Side-chain swaps in a minibinder against putative 2'-deoxynucleoside 5'-phosphate N-hydrolase 1

The target is putative 2'-deoxynucleoside 5'-phosphate N-hydrolase 1.

Target sequence: MKIYFAGSIRGGREDAALYQEIIDYLKNFGEVLTEHIGDPKLSHLGNDGESDAFIHNRDMEWLISSDIIVAEVTTVSMGVGYEIGRAVEMGKNVLCLFRPAKNKNLSAMIAGCPGVSLVEYAKPGDAKKAISAFLKGH

Starting binder sequence: NKKLKKAKEKLEKFVEENIDKVDKENIEKIAQELLKKTLELAKELGISGSKAAFVFFFMMAGVAEGDPKEDLAELAKYLYSFLEEDYEAKLAQ

The two are predicted to dock like this:
Amino acid sequence: MKIYFAGSIRGGREDAALYQEIIDYLKNFGEVLTEHIGDPKLSHLGNDGESDAFIHNRDMEWLISSDIIVAEVTTVSMGVGYEIGRAVEMGKNVLCLFRPAKNKNLSAMIAGCPGVSLVEYAKPGDAKKAISAFLKGH
Amino acid sequence: NKKLKKAKEKLEKFVEENIDKVDKENIEKIAQELLKKTLELAKELGISGSKAAFVFFFMMAGVAEGDPKEDLAELAKYLYSFLEEDYEAKLAQ
């Protein structure tokens, strides 16, 4: 099983630690193609000497080859939105994980999309349960 | 590819012309104008713009929490990359 994980890399260090914990859990089910997103030292956008086209095309090849997309959408960037939109348009199985907080509102484009399974969670353990349940149903 | 290079230049010029004036109040309007330009370029390339428009609205989910100048620049990059992918797939058929 090949898994594409999406999360905003422009979040704080707290977000990176959360993403790594989710990625580590996902690795129990298959290969995580985007495992580097949980490590801020390895993640970058257009700053490593690779062209924007190369990075985009690599990420889209990963997305196309994936069986499952898991997105953490508490803080959505344009990049995460692009990945979700492309995945839905391709007909992929998409799980979105949202942690409700004061002044955090998820866009209706994602929350109301029939191509997305949206699960709210409070703690990383709840996100892991949602992942397990989603993979058993797909 | 000459057609893709011209398309890229037109999108970059749009960003250059708007980057100084874009703010949180007008980013959605300016982004819609960028989408319109992107759809015109798709037509000139002989590809459908419908997938780009679909994906555009998902990208707009990230606008509320972003910096408007960064968002405009990134939006143009994502839309160009999508046009390039679709055009190259068309040529490979």

All structures and binding effects described here are computed predictions, not measurements.

The predicted consequence of the first swap, S81V, is weakened binding. Binder Ser81, on helix 4, rests against target His56, and valine does the same, so the contacts do not explain the loss. The starting design remains the parent, the best design so far, on which the next swap is made.

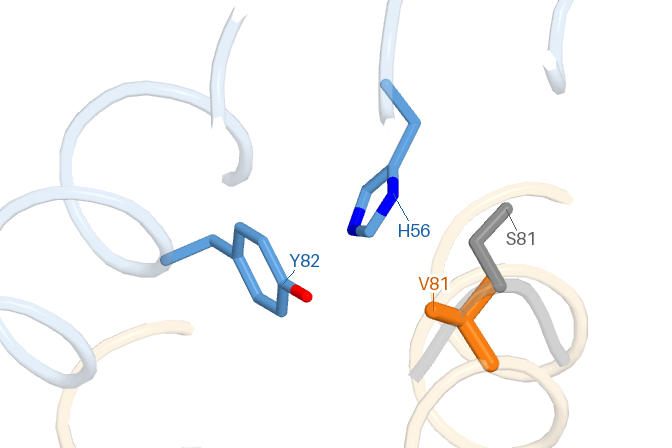
S81V beside target His56 and Tyr82, with the old side chain gray, the new one orange and target residues blue. These views use one predicted model apiece and draw its polar contacts as dashes; the discussion ignores those that don't recur across predictions.

Once S81Y is in the sequence, predicted affinity is higher. Tyrosine keeps the contact with target His56 and reaches Ala53, packing against it and hydrogen bonding to its backbone. Binder Tyr78 also meets His56. A long ring with a polar tip probably covers more of this target helix than serine or valine can. This design becomes the parent.

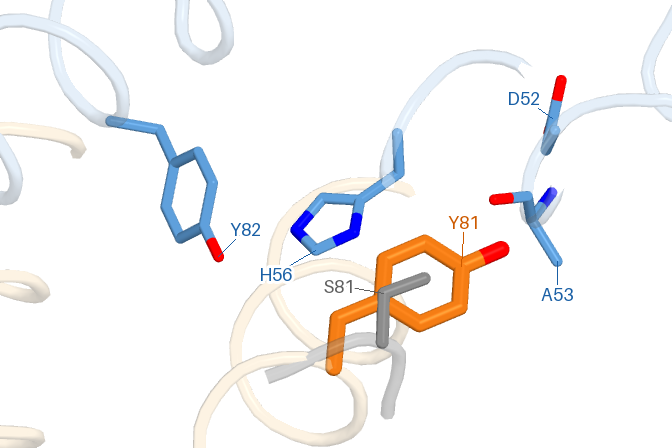
S81Y with target Asp52, Ala53, His56 and Tyr82.

If we introduce L75M on helix 4, we expect tighter binding. Both side chains touch target Met78, but binder Glu74 and Tyr78 now do too, while binder Lys77 stops packing against target Asp52. Flexible, unbranched methionine may let its neighbours settle around Met78. The swap is carried forward with S81Y.

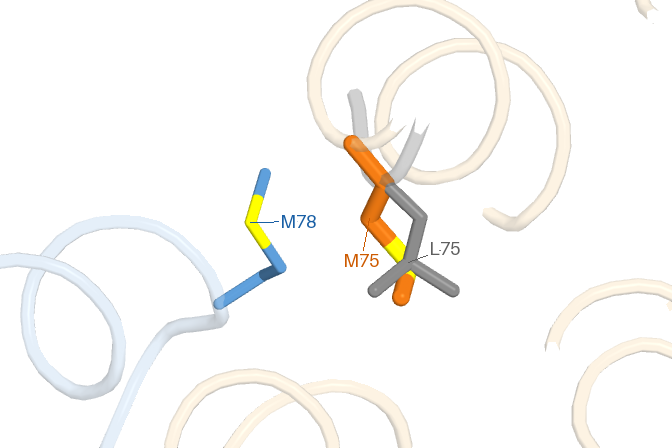
L75M beside target Met78.

Under G62W, modelled binding is far worse. Binder Gly62, on helix 3, makes a backbone-to-backbone hydrogen bond with target Met78. With tryptophan, the binder cannot be placed reliably. Backbones this close probably leave no room for a large ring.

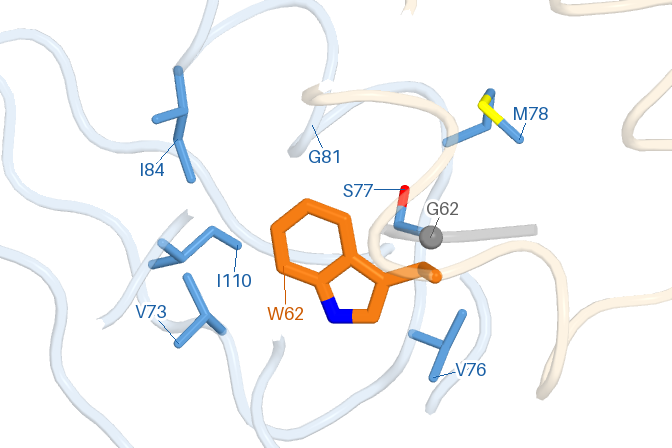
G62W with target Val73, Val76, Ser77, Met78, Gly81, Ile84 and Ile110.

G62V has the predicted consequence of greatly weakened binding. Valine touches target Val76, Ser77, Met78 and Gly81, but the backbone hydrogen bond disappears, as does the salt bridge from binder Glu65 to target Lys104. New contacts can signal crowding, as they likely do here.

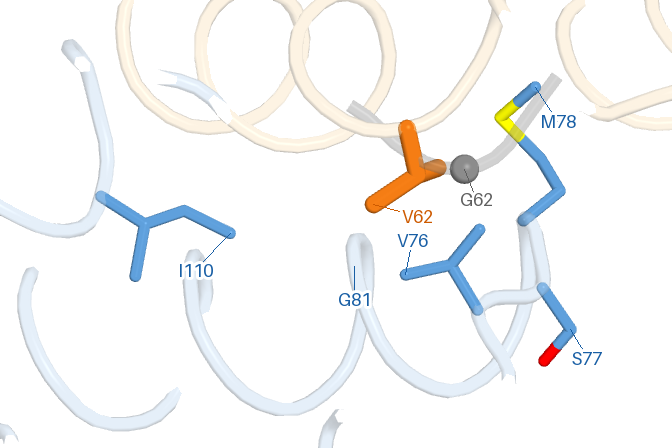
G62V with target Val76, Ser77, Met78, Gly81 and Ile110.

With F58Y in the sequence, computed affinity is lower. Binder Phe58, on helix 3, lies against target Gly81, Ile84, Gly85, Met109, Ile110 and Cys113. Tyrosine loses Met109 and Ile110, suggesting that its hydroxyl fits poorly in this largely nonpolar patch.

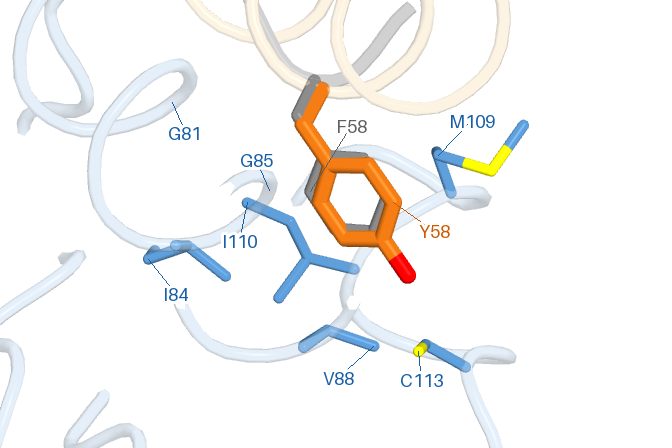
F58Y among target Gly81, Ile84, Gly85, Met109, Ile110 and Cys113.

If we introduce E70D, predicted binding holds about steady. Neither glutamate nor the shorter aspartate makes a lasting target contact from this helix 4 position, which may be why length matters little. The parent keeps Glu70.

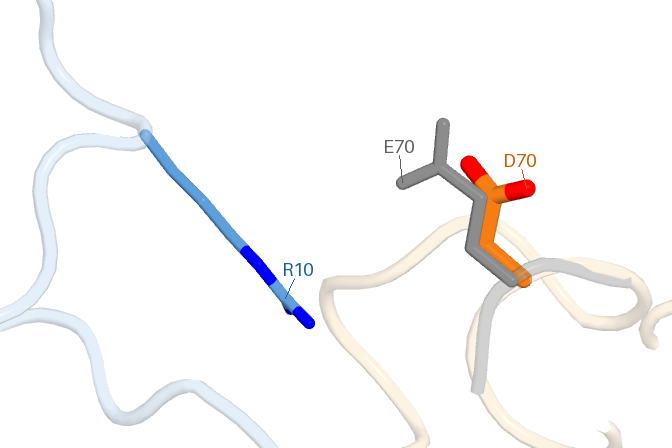
E70D with target Arg10.

Under G62I, binding is predicted to be far worse. Where binder Gly62 offers a backbone hydrogen bond to target Met78, isoleucine yields no trustworthy arrangement of the complex. Its branched bulk presumably obstructs the close approach.

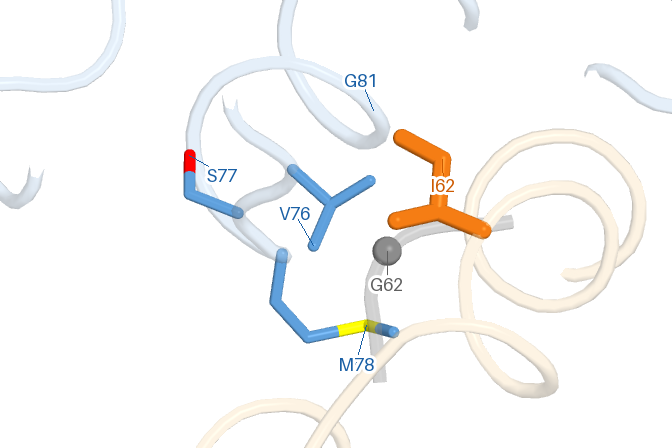
G62I with target Val76, Ser77, Met78 and Gly81.

The computed consequence of the next step, G62M, is much weaker binding. Methionine trades the backbone hydrogen bond for contacts with target Val73, Val76, Val80, Gly81 and Ile110, and binder Phe58 loses target Met109. Even a flexible side chain seems too large here.

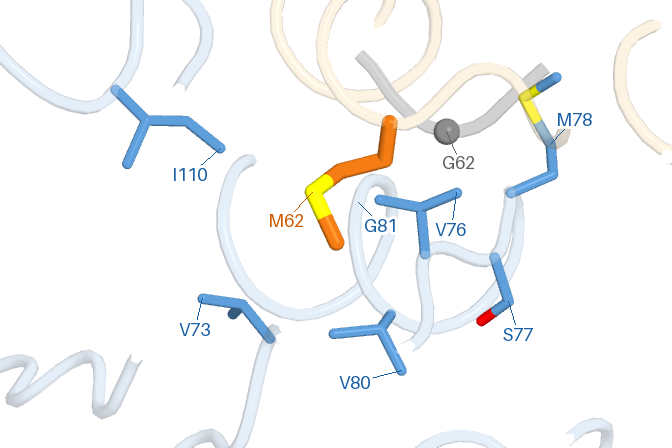
G62M among target Val73, Val76, Met78, Val80, Gly81 and Ile110.

Once F58I is in place, expected affinity is lower. Isoleucine retains target Gly81, Ile84, Gly85 and Met109 but misses Ile110 and Cys113. Being hydrophobic is apparently not enough without the ring's reach and flat shape.

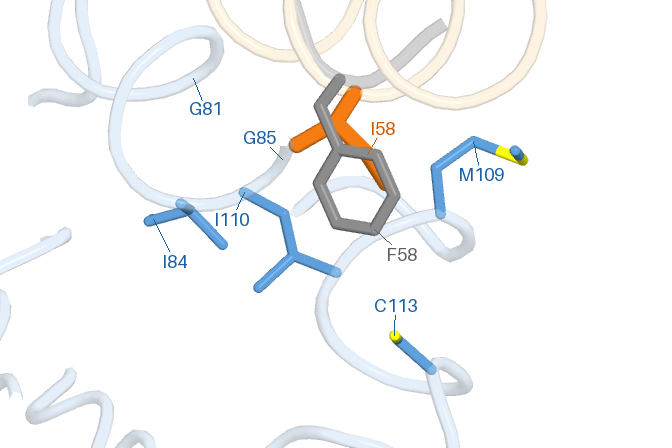
F58I with target Gly81, Ile84, Gly85, Met109, Ile110 and Cys113.

If we introduce F57K on helix 3, the prediction is tighter binding. Lysine leans on target Met109 as phenylalanine does, presumably through its hydrocarbon stem. Binder Val55 gains target Gly85, and binder Phe82 gains target Tyr82. Losses include the salt bridge from binder Lys51 to target Glu89 and the contact of binder Phe58 with target Ile110. This mixed exchange gives no clear cause, though a charged tip may suit a partly exposed position. F57K joins S81Y and L75M in the parent.

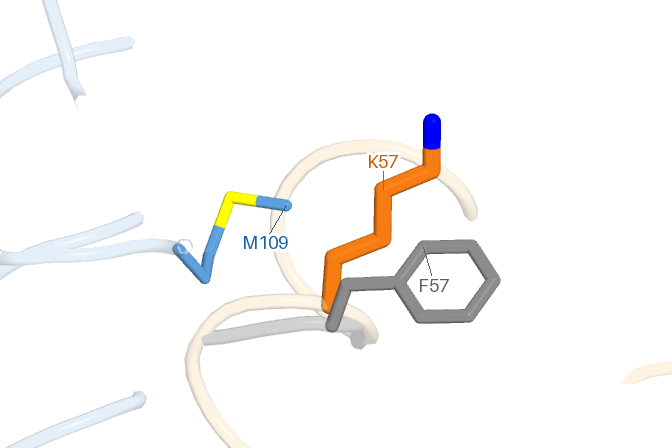
F57K beside target Met109.

Under F58M, modelled binding is worse. In this parent, Phe58 also touches target Val88. Methionine picks up target Ile110 but gives up Gly81 and Val88. A flexible chain probably covers the glycine-bearing face of the target helix less well than a flat ring.

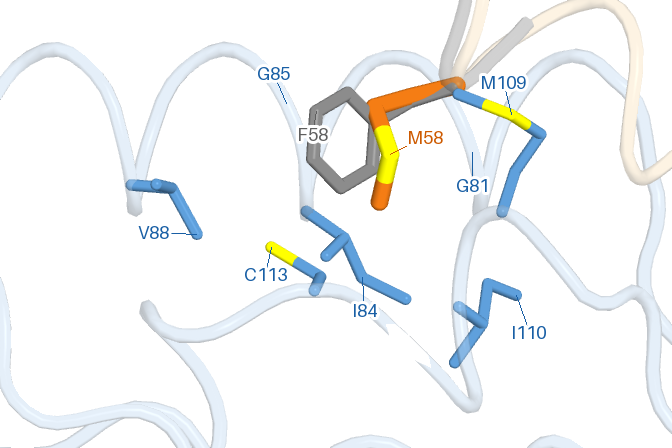
F58M among target Gly81, Ile84, Gly85, Val88, Met109 and Ile110.

The expected consequence of M59L on helix 3 is weakened binding. Both residues contact target Met78 and Tyr82, but binder Val63 loses Met78, and binder Glu65 loses target Thr75 and a backbone hydrogen bond with target Arg10. Leucine's branch may shift how the following turns of helix sit.

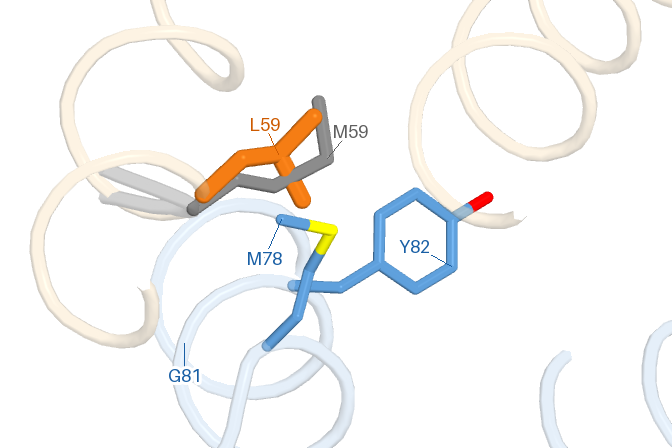
M59L with target Met78, Gly81 and Tyr82.

Once F58S is in the sequence, predicted affinity is far lower. Serine hydrogen bonds to the backbone of target Gly81 and Gly85, but the ring's packing is gone, including that against target Ile84, Val88, Met109 and Cys113. The polar bonds seem a poor exchange for so much buried nonpolar surface.

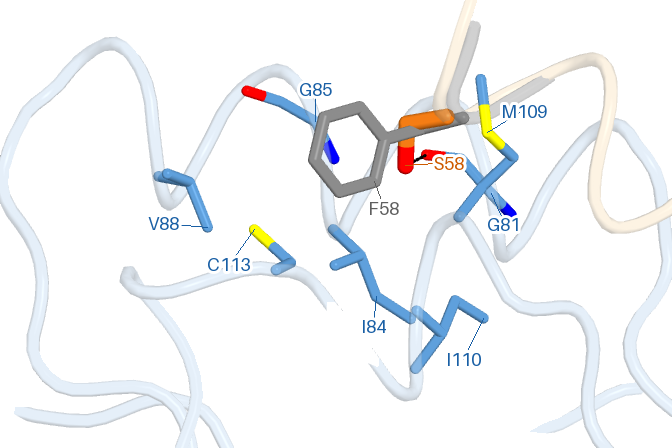
F58S with target Gly81, Ile84, Gly85, Val88, Met109 and Cys113.

If we introduce G62A, we expect looser binding. In this parent, Gly62 only grazes target Arg10, Val76, Ser77 and Met78. Alanine presses against Val76, Ser77 and Met78, while binder Phe58 loses target Gly81 and binder Val63 loses Met78. Even a methyl group appears to act as a wedge, though at less cost than the larger side chains.

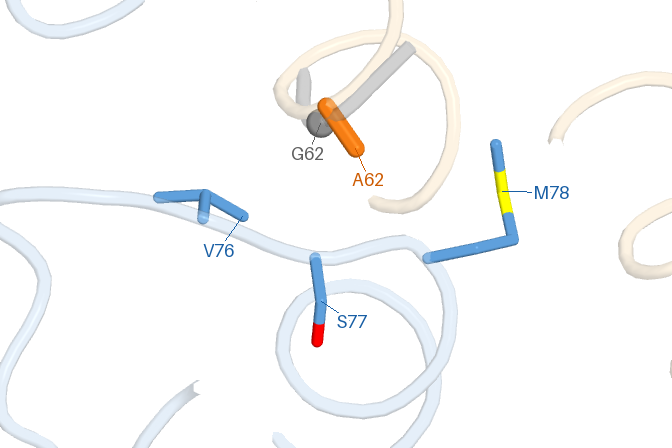
G62A with target Val76, Ser77 and Met78.

Under F54I, computed binding is far worse. Binder Phe54, on helix 3, lies across target Val88 and Glu89, whereas isoleucine merely brushes Gly85. The shorter side chain probably cannot span the gap, and a regained salt bridge from binder Lys51 to target Glu89 does not compensate.

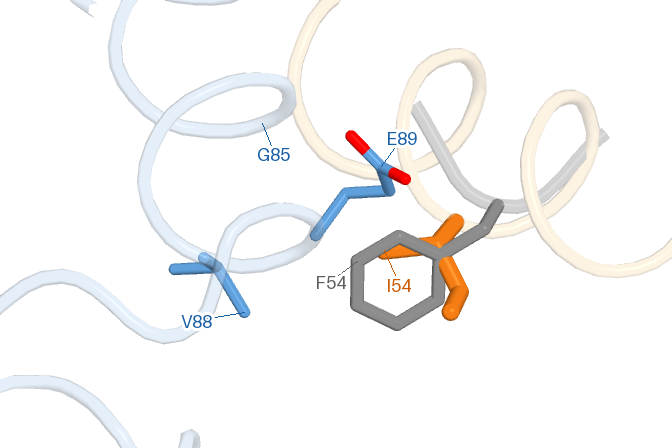
F54I with target Gly85, Val88 and Glu89.

The predicted consequence of V55I on helix 3 is roughly preserved binding. Isoleucine keeps target Tyr82 and Arg86 but loses Gly85. Binder Lys51 and Glu70 gain salt bridges to target Glu89 and Arg10, respectively, while binder Val63 and Asp71 leave target Met78. Gains and losses may cancel, and the parent keeps Val55.

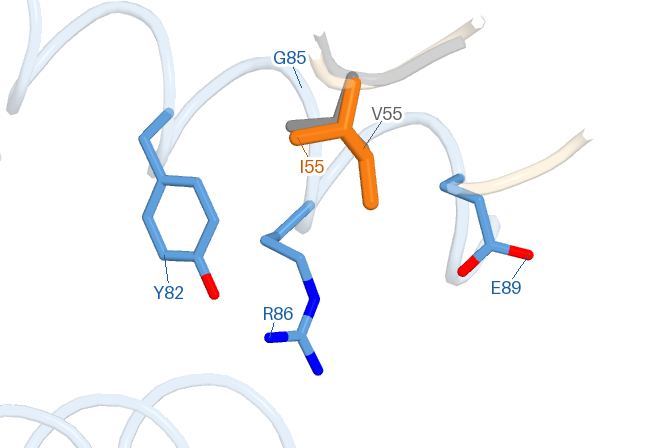
V55I with target Tyr82, Gly85, Arg86 and Glu89.

With F82W in place, modelled affinity is lower. Binder Phe82, on helix 4, sits against target Tyr82 and Arg86. Tryptophan keeps Arg86 but exchanges Tyr82 for Glu89, and binder Glu65 loses its backbone hydrogen bond with target Arg10. The larger ring may nudge the binder out of position, and the swap is not kept.

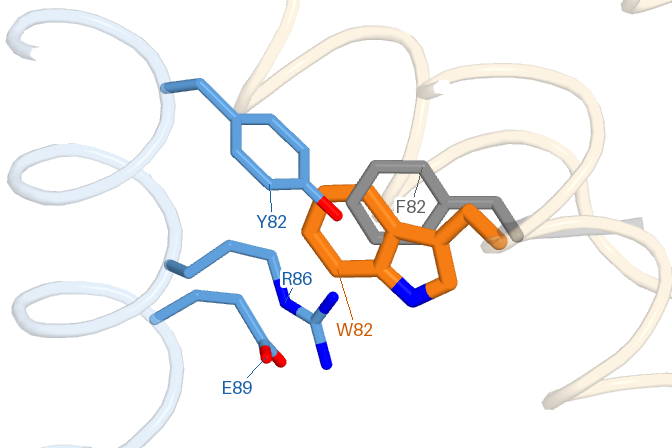
F82W with target Tyr82, Arg86 and Glu89.

The best design overall is S81Y+L75M+F57K. It is predicted to bind far better than the start, with a confidently modelled interface.

Final binder sequence: NKKLKKAKEKLEKFVEENIDKVDKENIEKIAQELLKKTLELAKELGISGSKAAFVFKFMMAGVAEGDPKEDLAEMAKYLYYFLEEDYEAKLAQ

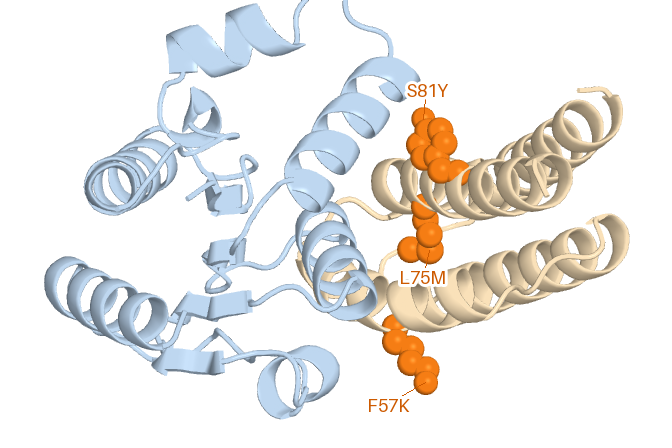
The final complex, with the target pale blue, the binder pale orange and the side chains of S81Y+L75M+F57K as orange spheres.

The predictions favor a binder that meets this target with closely fitted side chains on helices 3 and 4. On helix 3, they favor Phe54 against target Val88 and Glu89, Phe58 in the nonpolar patch around target Gly81, Ile84, Gly85 and Met109, and unbranched Met59 against target Met78 and Tyr82. Binder position 57 does better with lysine than phenylalanine, and position 62 does best as glycine, close to the backbone of target Met78.

On helix 4, they favor Met75 against target Met78, Tyr81 against target His56, and Phe82 against target Tyr82 and Arg86. Binder Asp71, Lys77 and Glu85 form modelled salt bridges with target Arg10, Asp52 and Arg86, respectively, although no step tests them directly. The conservative swaps at binder positions 55 and 70 are tolerated. The predictions argue against adding a side chain at 62, removing the ring at 54 or 58, adding a hydroxyl at 58, placing leucine at 59 or valine at 81, and enlarging the ring at 82.